Scientist: A leucine sits on one of the target's helices, right beside a glutamate, pairing a greasy surface with a negative charge. The protein is a DUF1659 domain-containing protein from Anaerovibrio, and the binder is a nanobody.

The target sequence is MAVLKSNETTSMKLQYITDNTDGKETYSTVTVSGISKAVSDADFAELAEGMASLQKFTLRNMTRLDSAKIVEE

The starting binder is QVQLVESGGGLVQPGGSLRLSCAASGFTIITNIMGWFRQDPGKEREFVAALFKGSSFAAYADSVKGRFTISRDNAKNTLYLQMNNPKPEDTAVYYCARIVPRRGYSPRERKIYWGQGTQVTVSS

Co-folded model of the target and the binder:
């Protein structure tokens, strides 16, 4: 019996601060999908920072999400 | 010296296809993260797709994944966006972009170099 990974995906979540009133923050999240799992974290961060420079809101977090389905054969 | 010139925009029917081109000069696209962005009037520019340097690895916005494909031709120094099965909500001015990494020692703003844009209109 073999255990394999399938449907491996990598995505990026960019969380922006869209408002800060009296210390209460609100957020918006942009998701980028279809990123190869082989992309280095450095290149990942370069894309994220480039995207953040296109809009006025502060980038609070960038998150890399790697996902896979586990399959038994 | 850095130039990005988009072409290939126009009117397309839903379910059709269109290929955008971006001819680059003044730099080599394979050594840069290159992207496509789009903008509706009165709105912020929105990410569509990016192609990572030195490879064929790409990233896509959820709204276009499975329909659009970003690619490049290194010999022509040209970036492409293949738009399959476009929808009316894909109507926008499409911009080619060079994403420049954050600078090292000296603090400077990250810079994105843009083309002039090409209009894509998907009829309803």

Colleague: Those are target L47 and E46, numbering each chain sequentially rather than by an antibody scheme. Every structure and binding effect here is a computed estimate, and none is measured.

Scientist: Each mutant is compared with the template, the best design so far. Binder F52, in CDR2, rests against target I35, V39, D43 and L47, while binder K53 forms salt bridges with target D43 and E46. How would F52K with K53R change the interaction?

Colleague: It is predicted to weaken it greatly, leaving no reliable pose. Lysine probably suits that largely hydrophobic patch poorly, though either mutation could contribute.

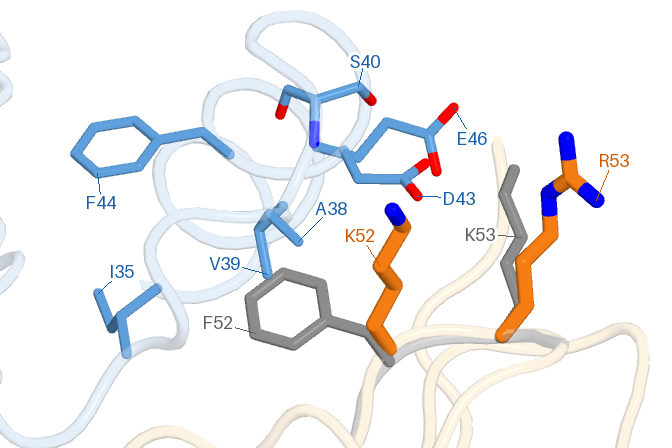
F52K and K53R overlaid on the template's pose near target I35, V39, D43 and E46, with old side chains gray, new ones orange and target residues blue. The close-ups each come from a single predicted structure, whose polar contacts are dashed; the text goes by what most predictions agree on, which may be fewer bonds.

Scientist: Binder Y105 and K111, in CDR3, have no steady target contact. What consequence do Y105R and K111L have?

Colleague: Predicted binding becomes stronger, and this becomes the template. L111 lies against target E49, G50 and S53, while R105 makes no lasting contact. Binder I99 gains target E46, although binder R102 loses its salt bridge to target E49 and binder Y60 its backbone bond to target S33. Leucine covering the helix is a plausible reason, but it isn't tested alone.

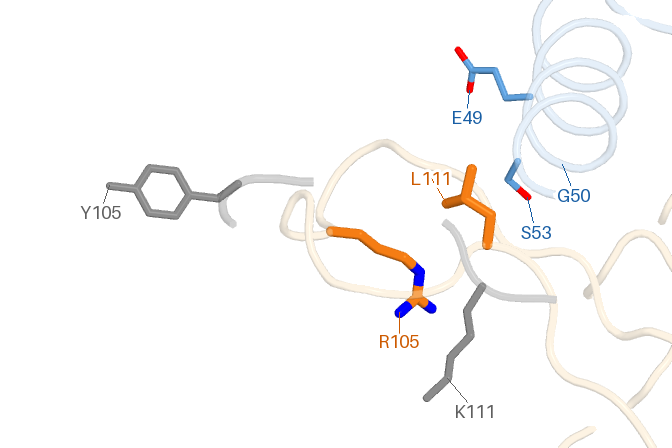
K111L and Y105R with target E49, G50 and S53.

Scientist: Binder F57, in CDR2, covers target S36, A38 and V39, near F52 on its hydrophobic patch. Describe the predicted consequence of F52Y with F57L.

Colleague: Decline. It is a large one, although L57 keeps the same partners and Y52 still meets target V39, D43 and L47. The contacts hardly explain it; burying tyrosine's hydroxyl may be costly.

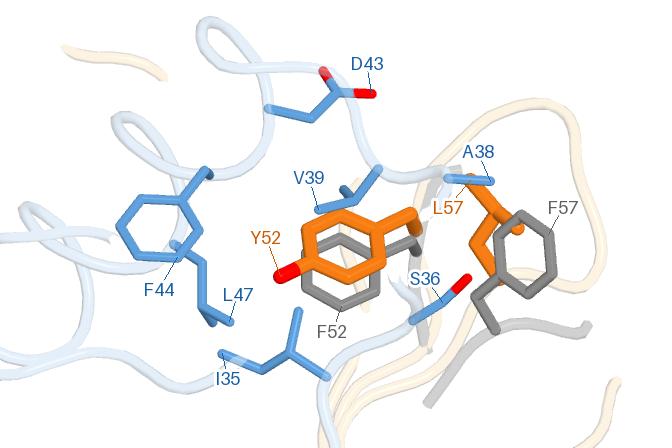
F52Y and F57L by target I35, S36, A38, V39 and L47.

Scientist: Binder A50, in CDR2, shares target L47 with F52. True or false: A50V with F52G would favor binding.

Colleague: False; it is predicted to disfavor binding strongly, and no dependable pose emerges. Glycine removes the entire ring, and valine may not fit where alanine does.

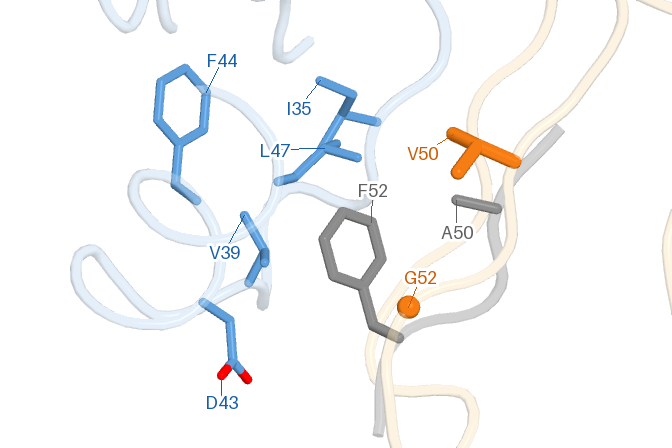
A50V and F52G near target I35, V39 and L47.

Scientist: Binder I33, in CDR1, touches target D43, E46 and L47. Binder A58, in CDR2, grazes target G34 and I35. Tag I33K with A58M as better, worse or tie.

Colleague: Worse, by a wide predicted margin, with no settled pose. Nearby acids might seem to invite lysine, but its long chain may not fit there.

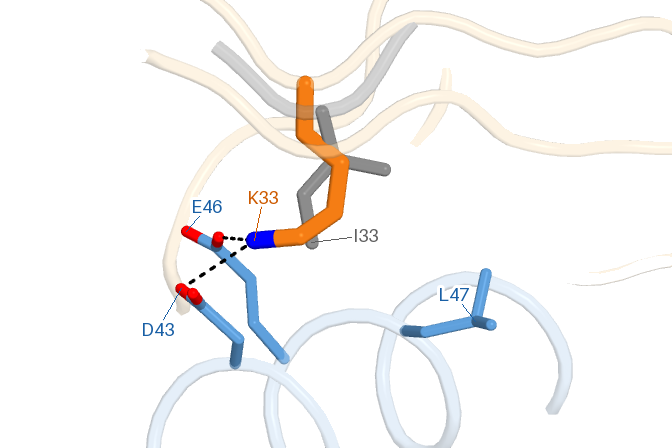
I33K beside target D43, E46 and L47.

Scientist: Binder P101, in CDR3, shares target E46 with I33. Is I33E with P101L predicted to improve on the template?

Colleague: No, it is a big step backward, and its placement is uncertain. Glutamate would face two target acids, and losing proline may loosen the loop.

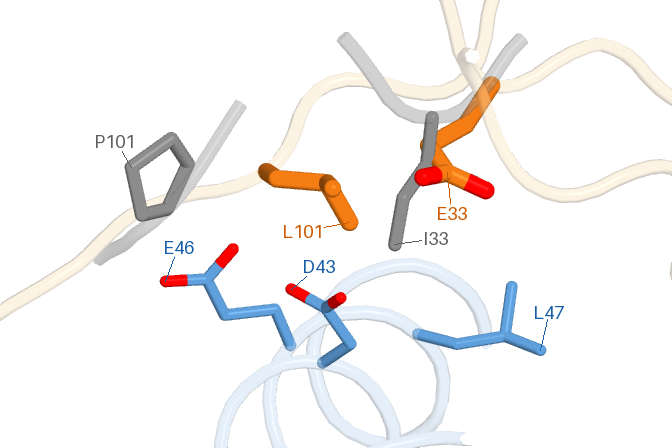
I33E and P101L near target D43, E46 and L47.

Scientist: Binder I33 and A50 both touch target L47. How would I33K with A50V change the interaction?

Colleague: It is expected to weaken it sharply. There is no trustworthy pose to inspect, but both side chains grow and could crowd that leucine.

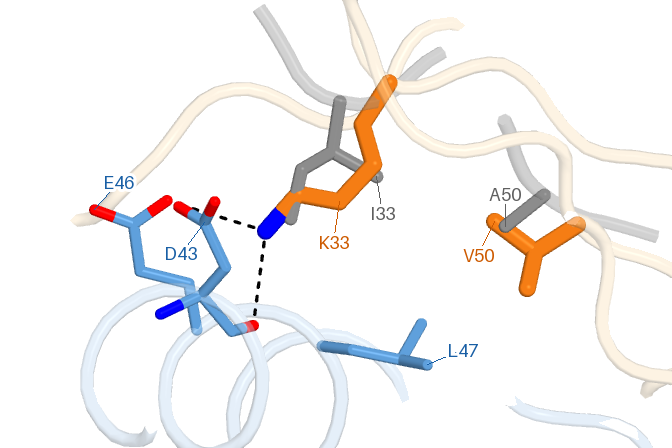
I33K and A50V around target D43, E46 and L47.

Scientist: What consequence do A50S and A58L have, given that one alanine sits on target L47 and the other brushes target G34 and I35?

Colleague: Predicted binding becomes much weaker. S50 hardly reaches target L47, binder I33 loses it too, and L58 only skims the target loop. Binder F37 gains target M51 and binder Y60 regains its backbone bond, but poorer cover of L47 may outweigh both.

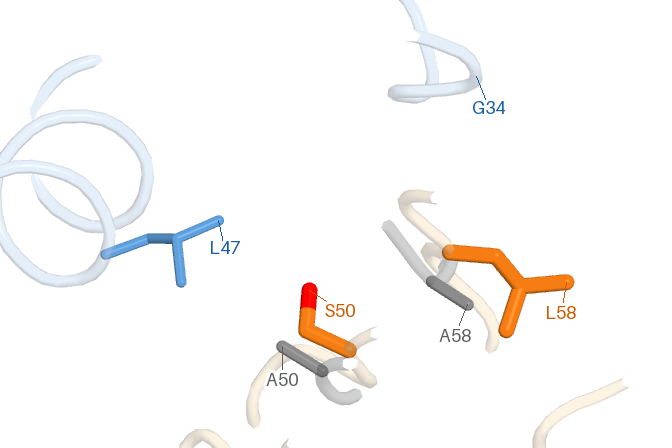
A50S and A58L with target G34 and L47.

Scientist: Binder I33 and F52 both contact target D43 and L47. Give me a verdict on the prediction on I33Y with F52N.

Colleague: Decline. The drop is steep, with no convincing pose. Tyrosine may be too bulky at 33, and asparagine too small and polar at 52.

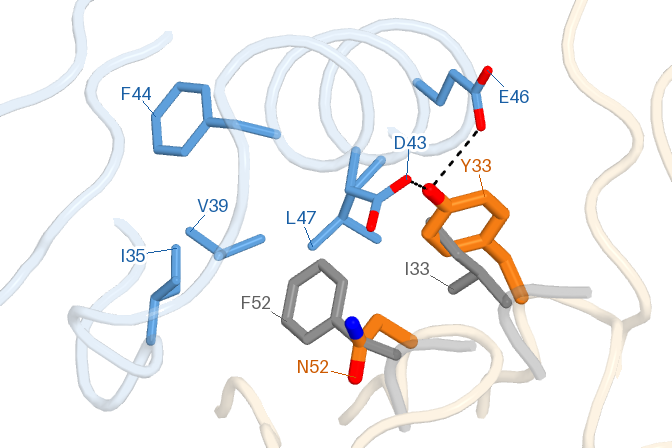
I33Y and F52N by target V39, D43, E46 and L47.

Scientist: In CDR3, binder R102 grazes target E49 and binder I112 rests on target G50 and L54. True or false: R102T with I112L would favor binding.

Colleague: False; it is predicted to disfavor binding. T102 still grazes target E49, and binder R103 gains a salt bridge there, but L112 has no stable contact. Binder I99 and L111 also lose contacts, suggesting that isoleucine's shape helps seat the loop.

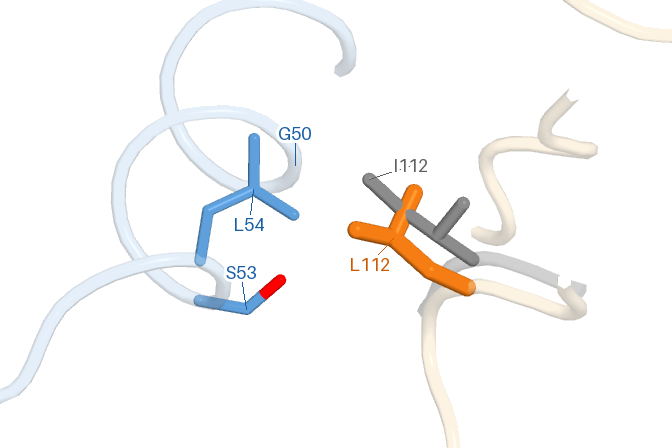
I112L beside target G50, S53 and L54.

Scientist: Back to binder I33 and F52, on target D43 and L47. Is I33K with F52Y better, worse or a tie?

Colleague: Far worse in the prediction, and without a reliable pose. Both add polar groups near target L47, though their effects can't be separated.

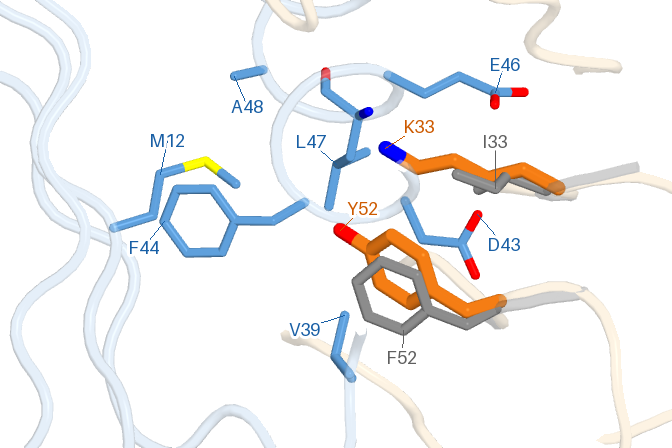
I33K and F52Y overlaid on the template's pose near target V39, D43, E46 and L47.

Scientist: Binder K53 pairs with target D43 and E46, and binder I99, in CDR3, leans on that same glutamate. Is K53W with I99R a predicted improvement?

Colleague: No, a long step backward, with no clear pose. Tryptophan cannot make those salt bridges, and arginine at 99 apparently doesn't compensate.

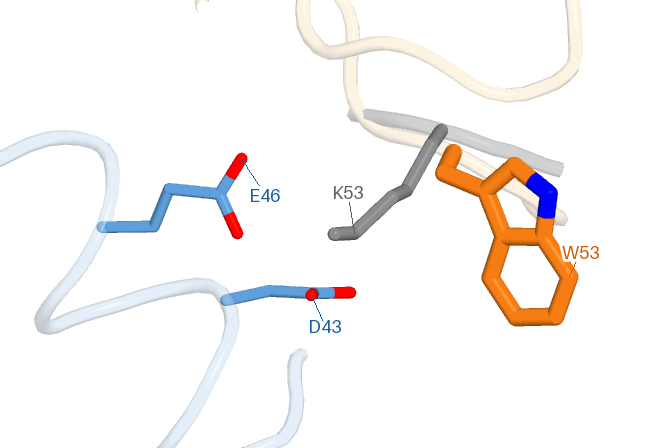
K53W overlaid on the template's pose by target D43 and E46.

Scientist: Binder I33 and K53 both meet target D43 and E46. How would I33K with K53R change the interaction?

Colleague: It is predicted to weaken it severely, leaving the pose unresolved. Extra positive charge seems insufficient here, but arginine's own effect remains unknown.

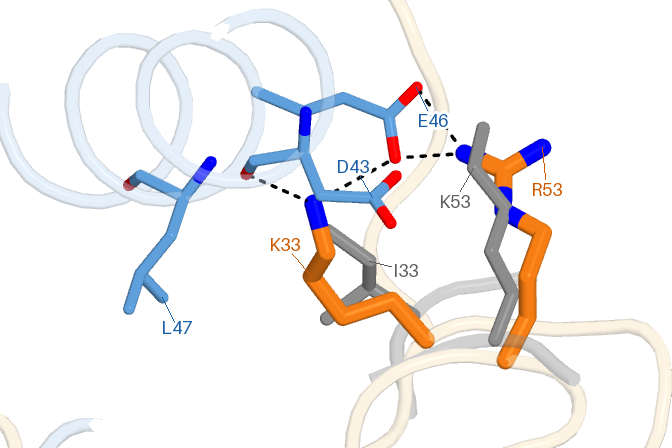
I33K and K53R near target D43, E46 and L47.

Scientist: Binder A59, in CDR2, touches target I35, while I33 sits against the target helix. What consequence do I33L and A59P have?

Colleague: Modelled binding becomes much weaker, with no credible pose. Proline removes a backbone hydrogen-bond donor and may distort the strand facing the target loop; leucine's different branching could also matter.

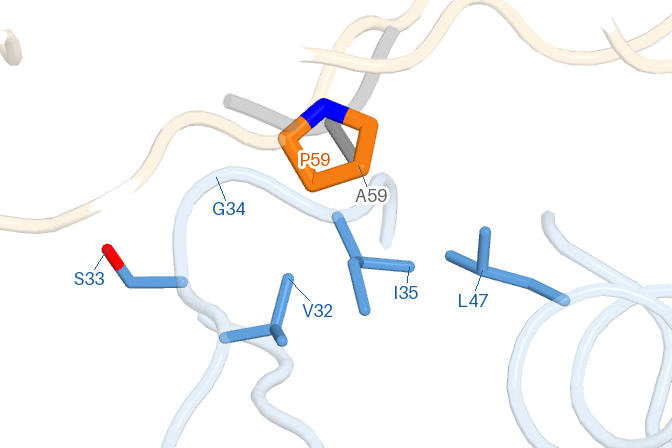
A59P by target V32, S33, G34, I35 and L47.

Scientist: Binder V100, in CDR3, just brushes target E46, and F52 covers the hydrophobic patch. A verdict on F52R with V100H?

Colleague: Decline. The predicted loss is large and the placement uncertain. Arginine could in principle reach target D43, but would put charge against target V39 and L47.

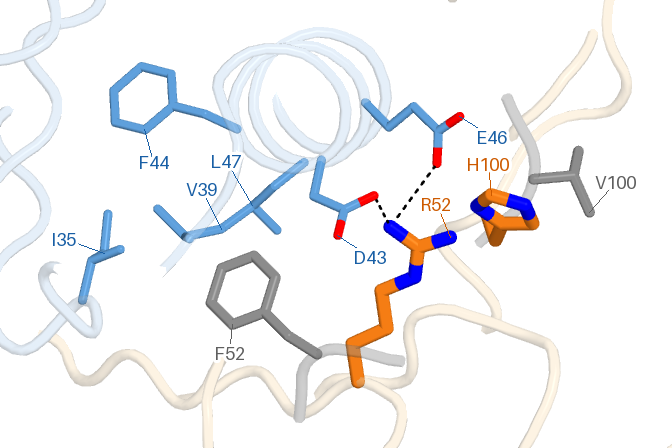
F52R and V100H near target V39, D43, E46 and L47.

Scientist: True or false: I33V with K53G, at the two binder positions facing target D43 and E46, would favor binding.

Colleague: False; it is expected to disfavor binding heavily, and no firm pose appears. Glycine removes both salt bridges, so this says little about valine.

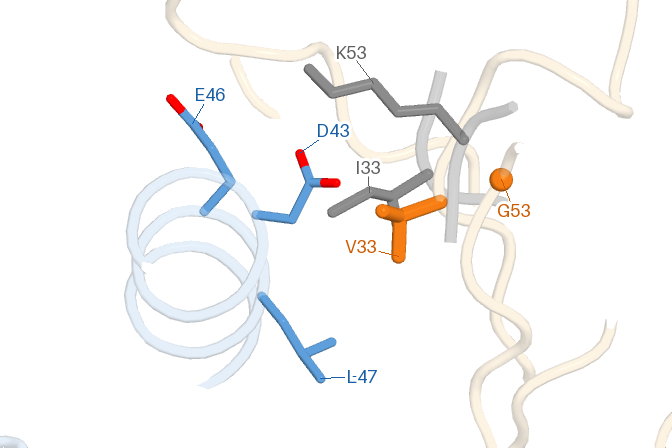
I33V and K53G beside target D43, E46 and L47.

Scientist: Binder F52 and F57 flank target V39. How do you tag F52H with F57V?

Colleague: Worse, and greatly so by prediction, with no dependable pose. Both side chains shrink and histidine is more polar, probably leaving the patch poorly covered.

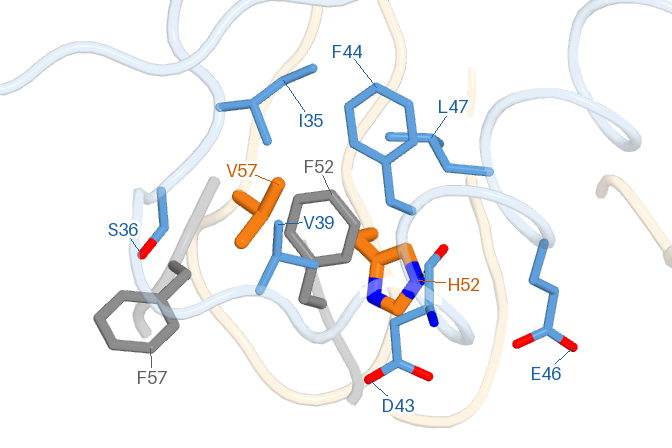
F52H and F57V around target I35, S36, V39 and L47.

Scientist: Binder I33 contacts target D43, E46 and L47, and binder A58 skims target G34 and I35. Is I33T with A58T predicted to beat the template?

Colleague: Yes, an improvement, and it becomes the template. T33 trades packing for a hydrogen bond to target E46, while T58 makes hydrogen bonds to target S36, including a backbone-to-backbone one. Binder Y60 bonds to the backbone of target G34, and binder F37 and F47 gain target M51 and L47, respectively, though binder F52 loses target I35. Compact polar side chains seem to suit these spots, but neither threonine can take sole credit.

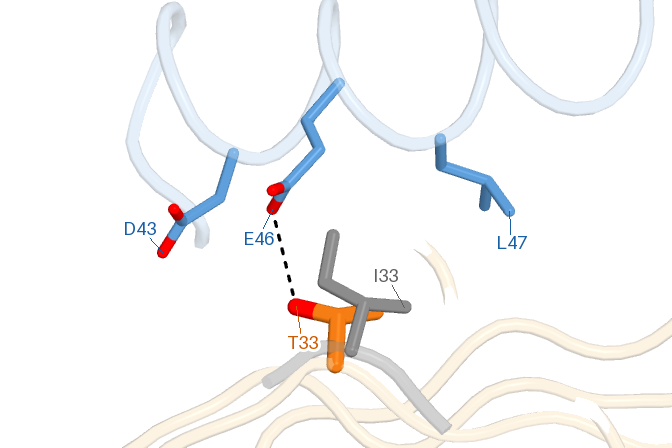
I33T beside target D43, E46 and L47.

Scientist: Binder P101 rests on target E46, and binder I112 on target G50 and L54. How would P101S with I112S change the interaction?

Colleague: It is predicted to weaken it. S101 keeps target E46 and adds a hydrogen bond to target E49, but S112 only grazes target S53, and binder L111 loses target E49 and G50. The lost hydrophobic packing probably outweighs the new bond.

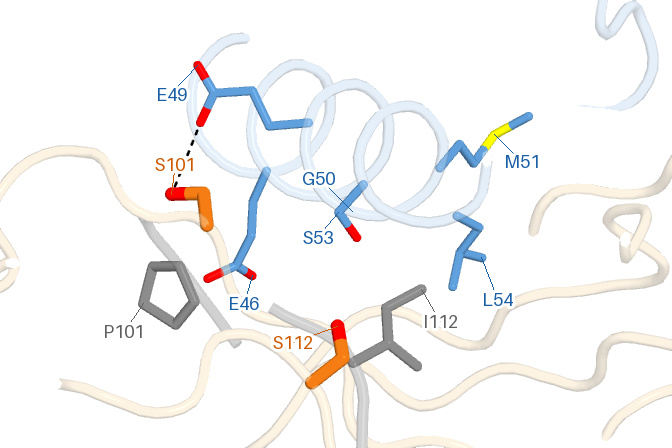
P101S and I112S along target E46, E49, G50 and L54.

Scientist: Which design is best overall?

Colleague: The one carrying I33T, A58T, Y105R and K111L. It is predicted to bind far better than the start, with moderate confidence in its interface.

Its sequence is QVQLVESGGGLVQPGGSLRLSCAASGFTIITNTMGWFRQDPGKEREFVAALFKGSSFTAYADSVKGRFTISRDNAKNTLYLQMNNPKPEDTAVYYCARIVPRRGRSPRERLIYWGQGTQVTVSS

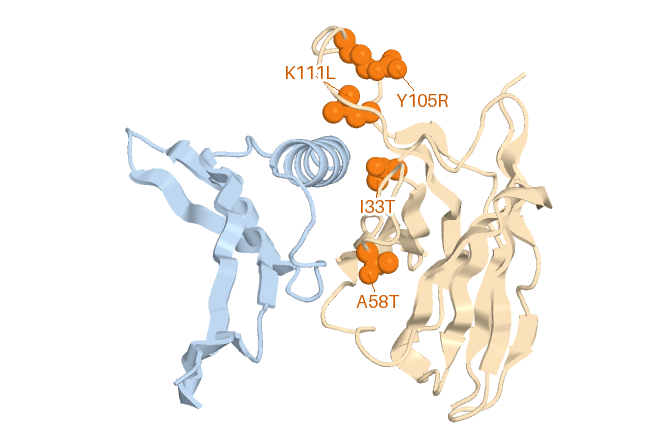
The final complex, with the target pale blue, the binder pale orange and side chains that differ from the start as orange spheres.

Scientist: What does this target want from a binder?

Colleague: The predictions favor hydrophobic cover for target V39 and L47, from phenylalanines at binder 52 and 57 and a small alanine at 50. Framework F37, F47 and W114 extend that cover to target M51 and L54, and L111 and I112 lie along the helix around target G50. The target acids D43 and E46 suit lysine at binder 53 and threonine at 33, while the target loop from S33 to S36 takes hydrogen bonds from binder T58, Y60, D62 and K65.

Since mutations always come in pairs, the cautions are inferences. The predictions argue against replacing binder F52 or I112, removing the positive charge at 53, putting charge or bulk at 33, using long side chains at 58, or placing proline at 59.